The target is a phosphopantetheine-binding protein from Gammaproteobacteria.

Target sequence: RGYEAPQGETETLLAQIWSDLLQLERVSRHDQFFELGGHSLLAVSLMERMRQEGLEAEVKSLFKHPTLMEYAATTERMEIVL

Starting minibinder: SEEDEEEITEEELREVLRLLKKIAKILRRERKKDPKKAPKIDRSLEDIEKMRDEVREALRSKKPHSPEFRWRIRLARLVLKEYLKYLKKKN

Predicted complex (target, then binder):
């Protein structure tokens, strides 16, 4: 199992969120959320944290594109929270 | 969005409870089949019970719910439906 660091702004931010929620020291861009110990309510927390950081993705994307790298590729746009 | 601005209905809350119950049932079966997963499954079951308690309190409350709570419940409904599909595919 090879570690590869997150690449780019979105992967880096998502890796930080994943590692915090999953209580891991680091997350490889090839790691899969649900294989690292993710579950439904952590996925809710993930999307809450993403919203706070101005990131957005469809709920289905996490299940269809489960690696950090793939999920980051479907994550889009900054949203200003008032 | 428009859904985030509408007050949450009893049916929406009850659906979240039904989804949480179905997921918990699957996780308890998996826990019996593979005891090595018990620590991770127990953490998930604890979070499920916390959310079930939160939703039950929301059903008892007569006060309007905050926009943040409404958004979170609607998000949870979508996530729980997809997670249930995911668990059924794994089993």
């Amino acid at each position: 199992r090879g570690y590869e660091a997150p690449q780019g702004e979105t992967e880096t931010l998502l890796a930080q969120i994943w590692s915090d929620l999953l209580q891991l020291e680091r997350v490889s861009r090839h790691d899969q959320f649900f294989e690292l110990g993710g579950h439904s309510l952590l996925a809710v927390s993930l999307m809450e944290r993403m919203r706070q950081e101005g990131l957005e993705a469809e709920v289905k994307s996490l299940f269809k594109h489960p690696t950090l790298m793939e999920y980051a590729a479907t994550t889009e746009r900054m949203e200003i929270v008032l | 969005s428009e859904e985030d601005e509408e007050e949450i209905t009893e049916e929406e809350l009850r659906e979240v409870l039904r989804l949480l119950k179905k997921i918990a049932k699957i996780l308890r079966r998996e826990r019996k089949k593979d005891p090595k997963k018990a620590p991770k499954i127990d953490r998930s079951l604890e979070d499920i019970e916390k959310m079930r308690d939160e939703v039950r309190e929301a059903l008892r409350s007569k006060k309007p719910h905050s926009p943040e709570f409404r958004w979170r419940i609607r998000l949870a409904r979508l996530v729980l439906k997809e997670y249930l599909k995911y668990l059924k595919k794994k089993n």

All structures and effects here are computed, not measured, with each outcome drawn from a comparison of modelled interfaces.

Is the effect of the binder mutations Asp47Asn, Leu75Met and Leu78Val on affinity positive, negative, or null?

Prediction: Strongly negative against the baseline, the best design so far, which is here the starting one. All three positions keep their partners, and Met75 in helix 3 adds the target's Val59 to Val44 and Met47. Further along that helix, however, the binder's Tyr83 and Tyr86 both lose the target's Phe34, and Tyr83 also leaves His39. That disrupted aromatic packing may be the cost, though no single mutation can be blamed.

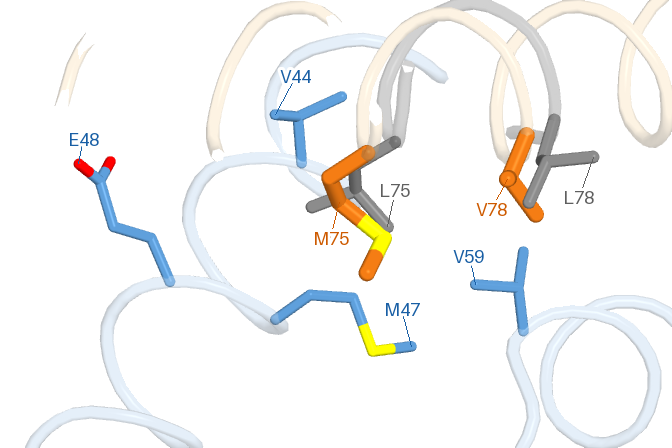
Leu75Met and Leu78Val near the target's Val44, Met47, Glu48 and Val59, with old side chains in gray, new ones in orange and target residues in blue. Each close-up shows one of several predicted models, with close polar atoms joined by dashes; the text goes by what most predictions agree on, which may be fewer bonds.

What is the expected affinity change for the variant with Lys40Arg, Ser44Ala and Glu54Gln?

Prediction: None to speak of, so the baseline stays. All three sit in the binder's helix 2. Arg40 rests against the target's Gly37 as lysine did, Ala44 takes over serine's contact with the target's His39, and position 54 has no lasting contact in either form.

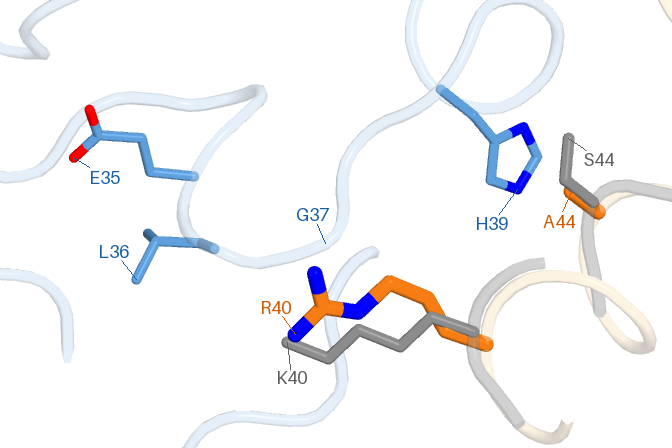
Lys40Arg and Ser44Ala beside the target's Glu35, Leu36, Gly37 and His39.

Is binding to the target preserved, improved, or reduced following Ile48Val, Leu75Val and Glu82Arg?

Prediction: Greatly reduced. The binder's Val48 sits more firmly against the target's Leu41, but the shorter Val75 loses the target's Val44. Arg82 gives up the target's Val59 and brings a positive charge beside its Lys60, which may be unfavorable. The binder's Tyr86 also comes away from the target's Phe34 and Phe63.

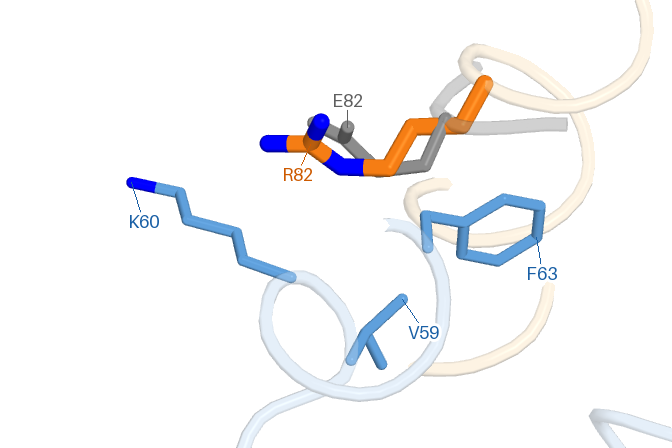
Glu82Arg with the target's Val59, Lys60 and Phe63.

Does combining Lys40Arg, Ser44Leu and Arg72Gln reduce the binder's affinity for the target?

Prediction: Yes, affinity seems to fall sharply. The binder can no longer be placed on the target reliably, so there are no new contacts to read. Arg40 was tolerated earlier, which casts suspicion on the other two. Leucine may be too bulky beside the target's His39, and neutral glutamine cannot reproduce Arg72's salt bridge with the target's Glu48.

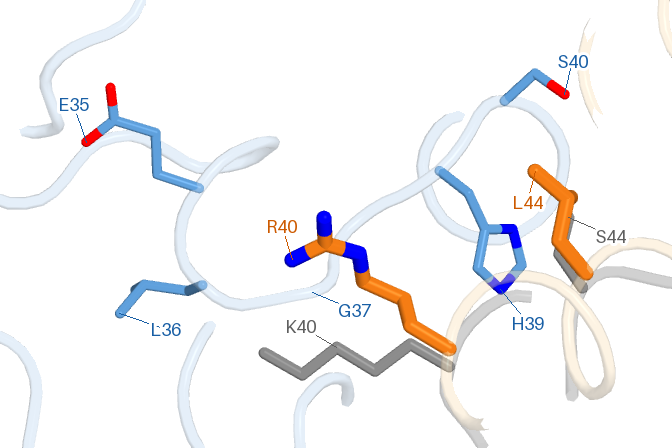
Lys40Arg and Ser44Leu, shown with the target's Glu35, Leu36, Gly37, His39 and Ser40.

Do Ser44Ile, Arg72Lys and Ala76Val have a positive, negative, or null effect on affinity?

Prediction: Negative. The binder's Ile44 still meets the target's His39, and Val76 packs against the target's Val44, which alanine only grazed. Lys72 keeps the positive charge but hardly reaches the target's Glu48, and the salt bridge disappears. That loss or the added bulk could be responsible.

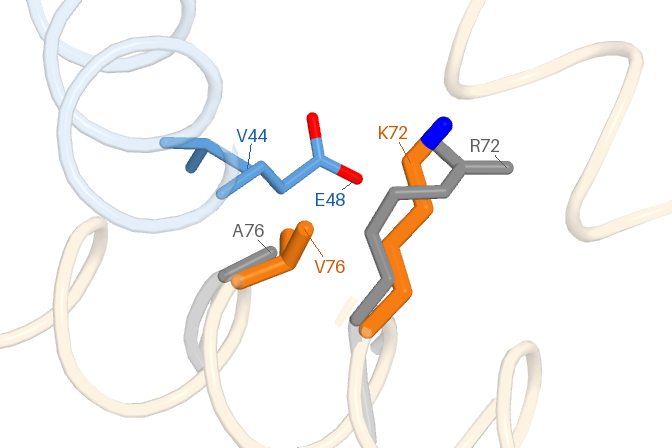
Arg72Lys and Ala76Val next to the target's Val44 and Glu48.

What affinity change is expected for the Glu82Asp variant?

Prediction: A large decrease. Glu82, in the binder's helix 3, lies across the target's Val59, Lys60 and Phe63. Aspartate has the same charge but is one methylene shorter, and it touches only Phe63. This lone mutation suggests that the position needs reach, and that a negative charge is not enough.

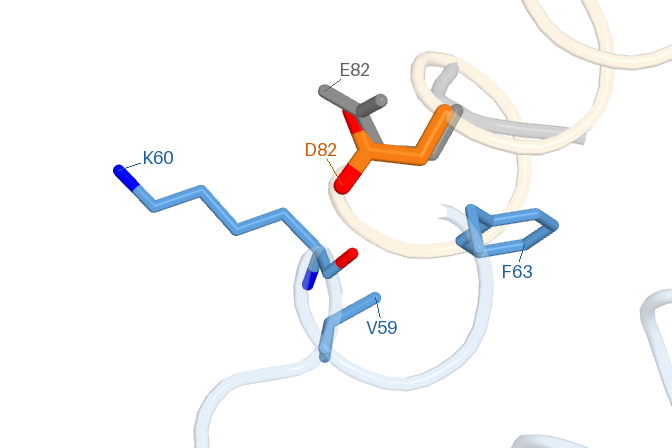
Glu82Asp beside the target's Val59, Lys60 and Phe63.

Is binding preserved, improved, or reduced following Trp71His, Glu82Met and Tyr86Trp?

Prediction: Reduced. The binder's Trp71 spans the target's Glu48 and Arg51, while the smaller histidine keeps only Arg51. Met82 retains all of glutamate's partners, and Trp86 still lies against the target's Phe34 and Phe63. The smaller ring at 71 is one plausible cause, and removing the negative charge near the target's Lys60 is another.

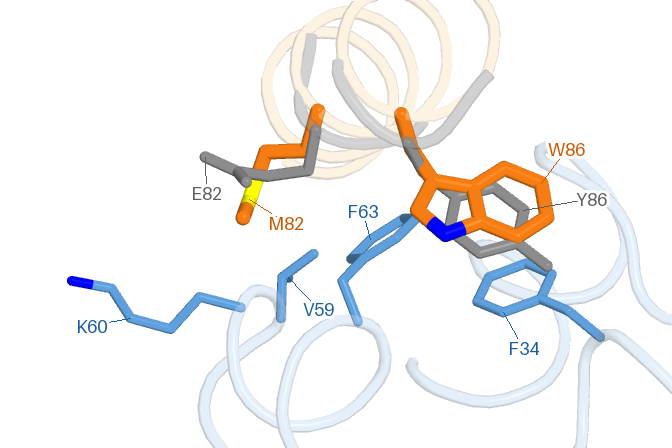
Glu82Met and Tyr86Trp with the target's Phe34, Val59, Lys60 and Phe63.

Does Glu57Arg reduce the binder's affinity for the target?

Prediction: No, affinity seems steady, and the baseline is kept. Position 57 in the binder's helix 2 makes no consistent contact with the target as either residue, which probably explains why even a charge reversal passes unnoticed.

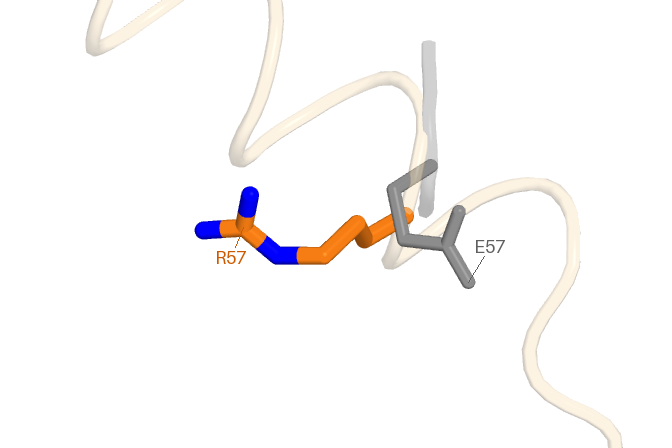
Glu57Arg, with no target residue near enough to be drawn.

Is the combined effect of Glu5Leu, Ser44Ala and Leu78Ala on affinity positive, negative, or null?

Prediction: Null, and none is carried forward. The binder's residue 5 is in a loop that does not engage the target, and Ala44 again touches the target's His39. Ala78 still reaches the target's Val59, hinting that much of the leucine is dispensable.

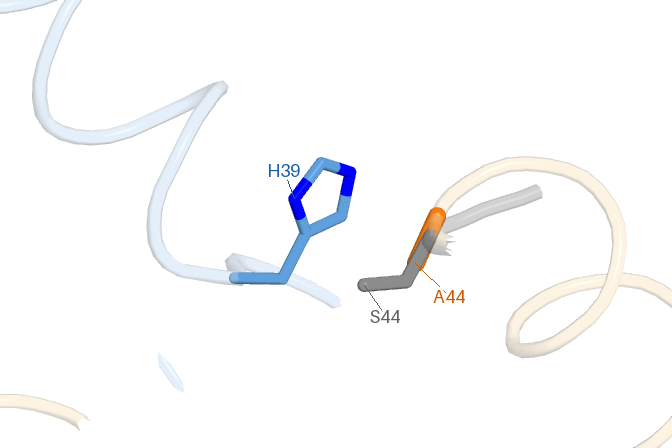
Ser44Ala beside the target's His39.

What is the expected affinity change for the variant with Leu78Ala, Val79Met and Leu80Asn?

Prediction: An increase, making this variant the new baseline. In the binder's helix 3, Val79 touched the target's Ser40, Val44 and Val59. The longer, flexible methionine keeps these and extends to Ala43, Met47 and Phe63, apparently filling a largely hydrophobic patch.

Next door, Leu80 only brushed the target's Ser40 and Leu41, whereas the amide of Asn80 hydrogen bonds to Ser40. Ala78 stays on the target's Val59. Both the wider packing and the new bond could contribute, and this variant cannot separate them.

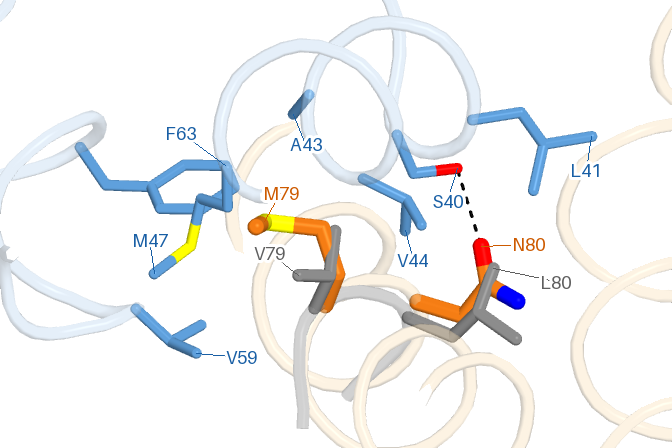
Val79Met and Leu80Asn among the target's Ser40, Leu41, Ala43, Val44, Met47, Val59 and Phe63.

Is binding to the target preserved, improved, or reduced following Leu75Gln?

Prediction: Preserved, and the baseline keeps leucine. The polar Gln75 holds on to the target's Val44 but loses Met47, which the binder's Trp71 picks up. With Met79 also covering that methionine, the neighbors may be compensating.

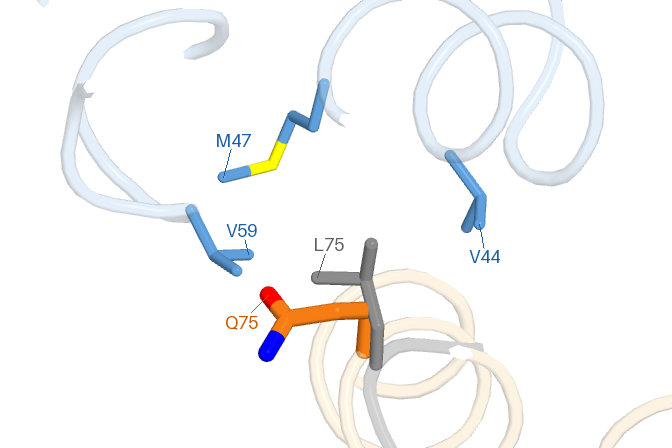
Leu75Gln near the target's Val44, Met47 and Val59.

Does Ile23Trp reduce the binder's affinity for the target?

Prediction: No, affinity seems unchanged, so isoleucine stays. From the binder's helix 1, Ile23 just grazes the target's Ser40, while the much larger tryptophan reaches His39 and Leu41. Meanwhile the binder's Lys40 and Ser44 lose the target's Gly37 and His39, respectively. The gains and losses may cancel.

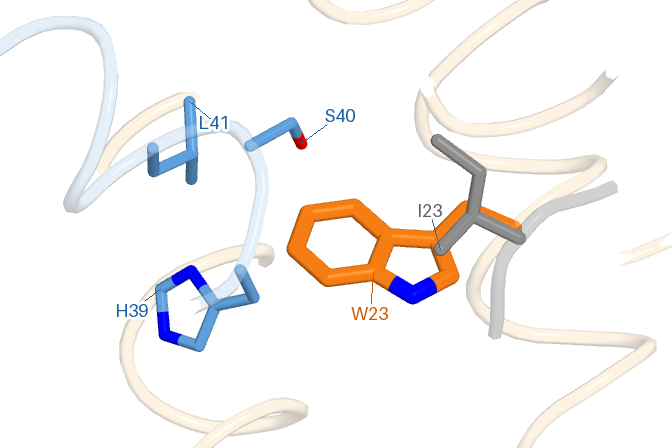
Ile23Trp beside the target's His39, Ser40 and Leu41.

Is the effect of Ile23Asn, Ser44Val and Tyr83His on affinity positive, negative, or null?

Prediction: Strongly negative. The binder's Asn23 remains at the fringe of the target's Ser40, and Val44 still meets the target's His39. His83 keeps tyrosine's partners on the target, Phe34, His39, Ser40 and Phe63, and even adds a hydrogen bond to the Ser40 backbone.

The visible losses are in helix 2, where the binder's Asp47 loses its packing and hydrogen bond with the target's His39, and Lys40 leaves the target's Gly37. The branched valine may be nudging this helix away, although the other mutations could matter too.

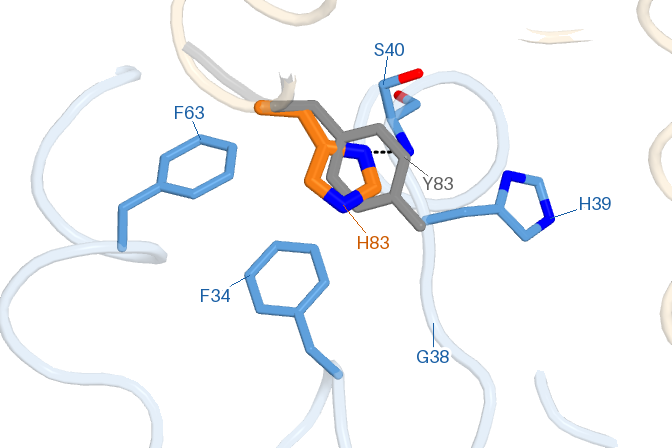
Tyr83His with the target's Phe34, Gly38, His39, Ser40 and Phe63.

What affinity change is expected for the Ala78Leu variant?

Prediction: Little or none, and alanine is retained. The restored leucine touches the target's Val59, just as alanine does. This suggests that the earlier gain came from the binder's positions 79 and 80. The salt bridge from the binder's Arg72 to the target's Glu48 also drops out without evident cost, so it may not be essential.

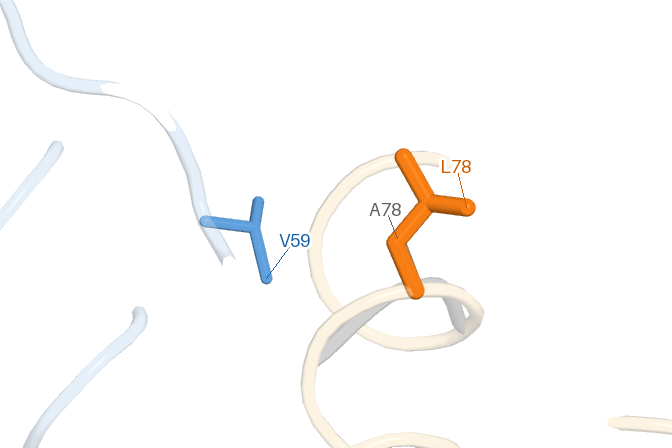
Ala78Leu next to the target's Val59.

Is binding preserved, improved, or reduced following Ser44Ala alone?

Prediction: Improved, and Ala44 joins the baseline. Alanine rests on the target's His39 as serine did, and the binder's Lys40 now also reaches the target's Leu36. Dropping the hydroxyl may let helix 2 settle better against this loop. The same mutation gave no net gain in two earlier combinations, so its benefit may depend on the surrounding residues.

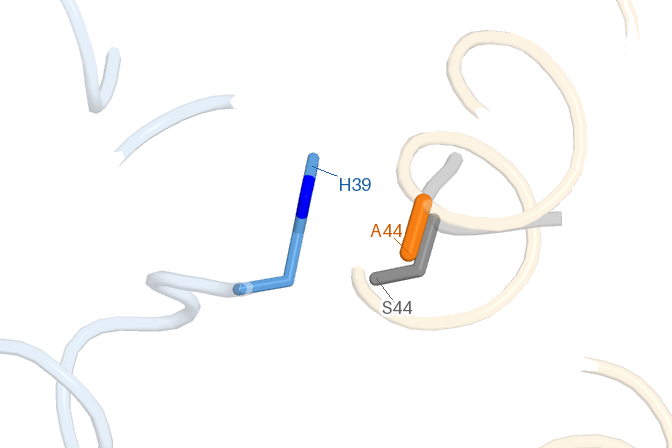
Ser44Ala against the target's His39.

Does combining Lys40Phe, Ile48Tyr and Lys63Arg reduce the binder's affinity for the target?

Prediction: No, affinity seems to hold level, and the baseline stands. Where the binder's Ile48 only skimmed the target's Leu41, Tyr48 packs against His39 and Leu41 and hydrogen bonds to Ser40, including its backbone. Phe40, however, loses lysine's contacts with the target's Leu36 and Gly37, possibly offsetting that gain. The binder's residue 63, in a loop, stays out of the interface.

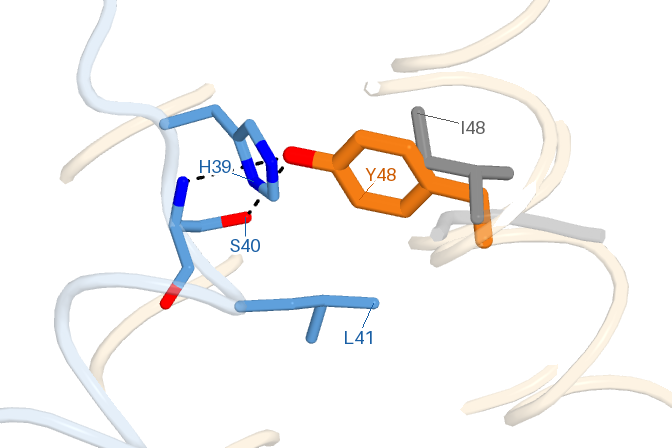
Ile48Tyr with the target's His39, Ser40 and Leu41.

Is the effect of Ile23Leu on affinity positive, negative, or null?

Prediction: Negative, so isoleucine remains. Both isomers make only glancing contact with the target's Ser40. The binder's Lys40 slips off the target's Leu36, perhaps because the different branching shifts the binder's helices, but the contacts do not clearly explain the drop.

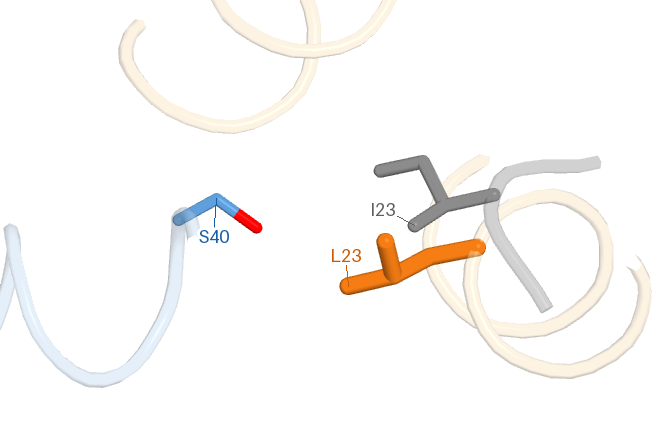
Ile23Leu near the target's Ser40.

The best design overall carries Ser44Ala, Leu78Ala, Val79Met and Leu80Asn. It has a confidently modelled interface and is predicted to bind far better than the starting design.

Final sequence: SEEDEEEITEEELREVLRLLKKIAKILRRERKKDPKKAPKIDRALEDIEKMRDEVREALRSKKPHSPEFRWRIRLARAMNKEYLKYLKKKN

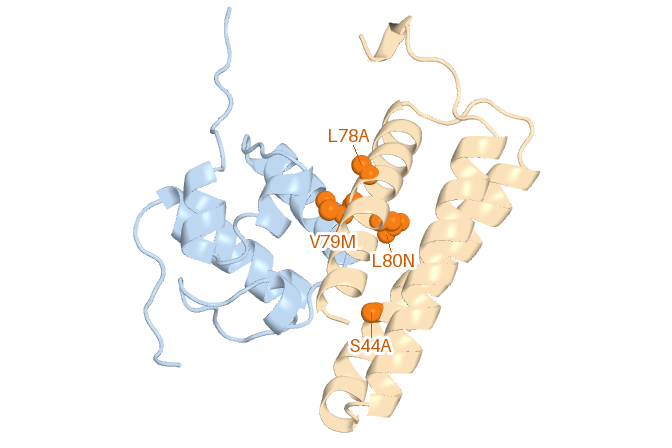
The whole final complex, with the target in pale blue, the binder in pale orange and the side chains that differ from the start as orange spheres.

For this target, the predictions favor an interface built around the binder's helix 3. They support a long hydrophobic side chain, methionine, at 79, reaching the target's Ala43, Val44, Met47, Val59 and Phe63, together with asparagine at 80 to hydrogen bond to the target's Ser40. Glutamate at 82 supplies the length to span the target's Val59, Lys60 and Phe63. The best design also keeps Tyr83 and Tyr86 on the target's Phe34 and Phe63, Trp71 on its Glu48 and Arg51, and Arg72 paired with Glu48, though none of these was mutated alone.

In helix 2, the predictions favor a small alanine at 44 and the retention of Asp47, both facing the target's His39, with Met51 against the target's Leu41. There is more freedom at the binder's position 78, which takes alanine or leucine, and at 75, which tolerates glutamine when Met79 is present.

The clearest things to avoid are shortening Glu82 to aspartate and swapping Ile23 for leucine. Larger residues at 44 also look risky, since every variant with valine, isoleucine or leucine there has weaker predicted binding, albeit always alongside other mutations. New contacts are no guarantee of progress when they come at the expense of existing ones.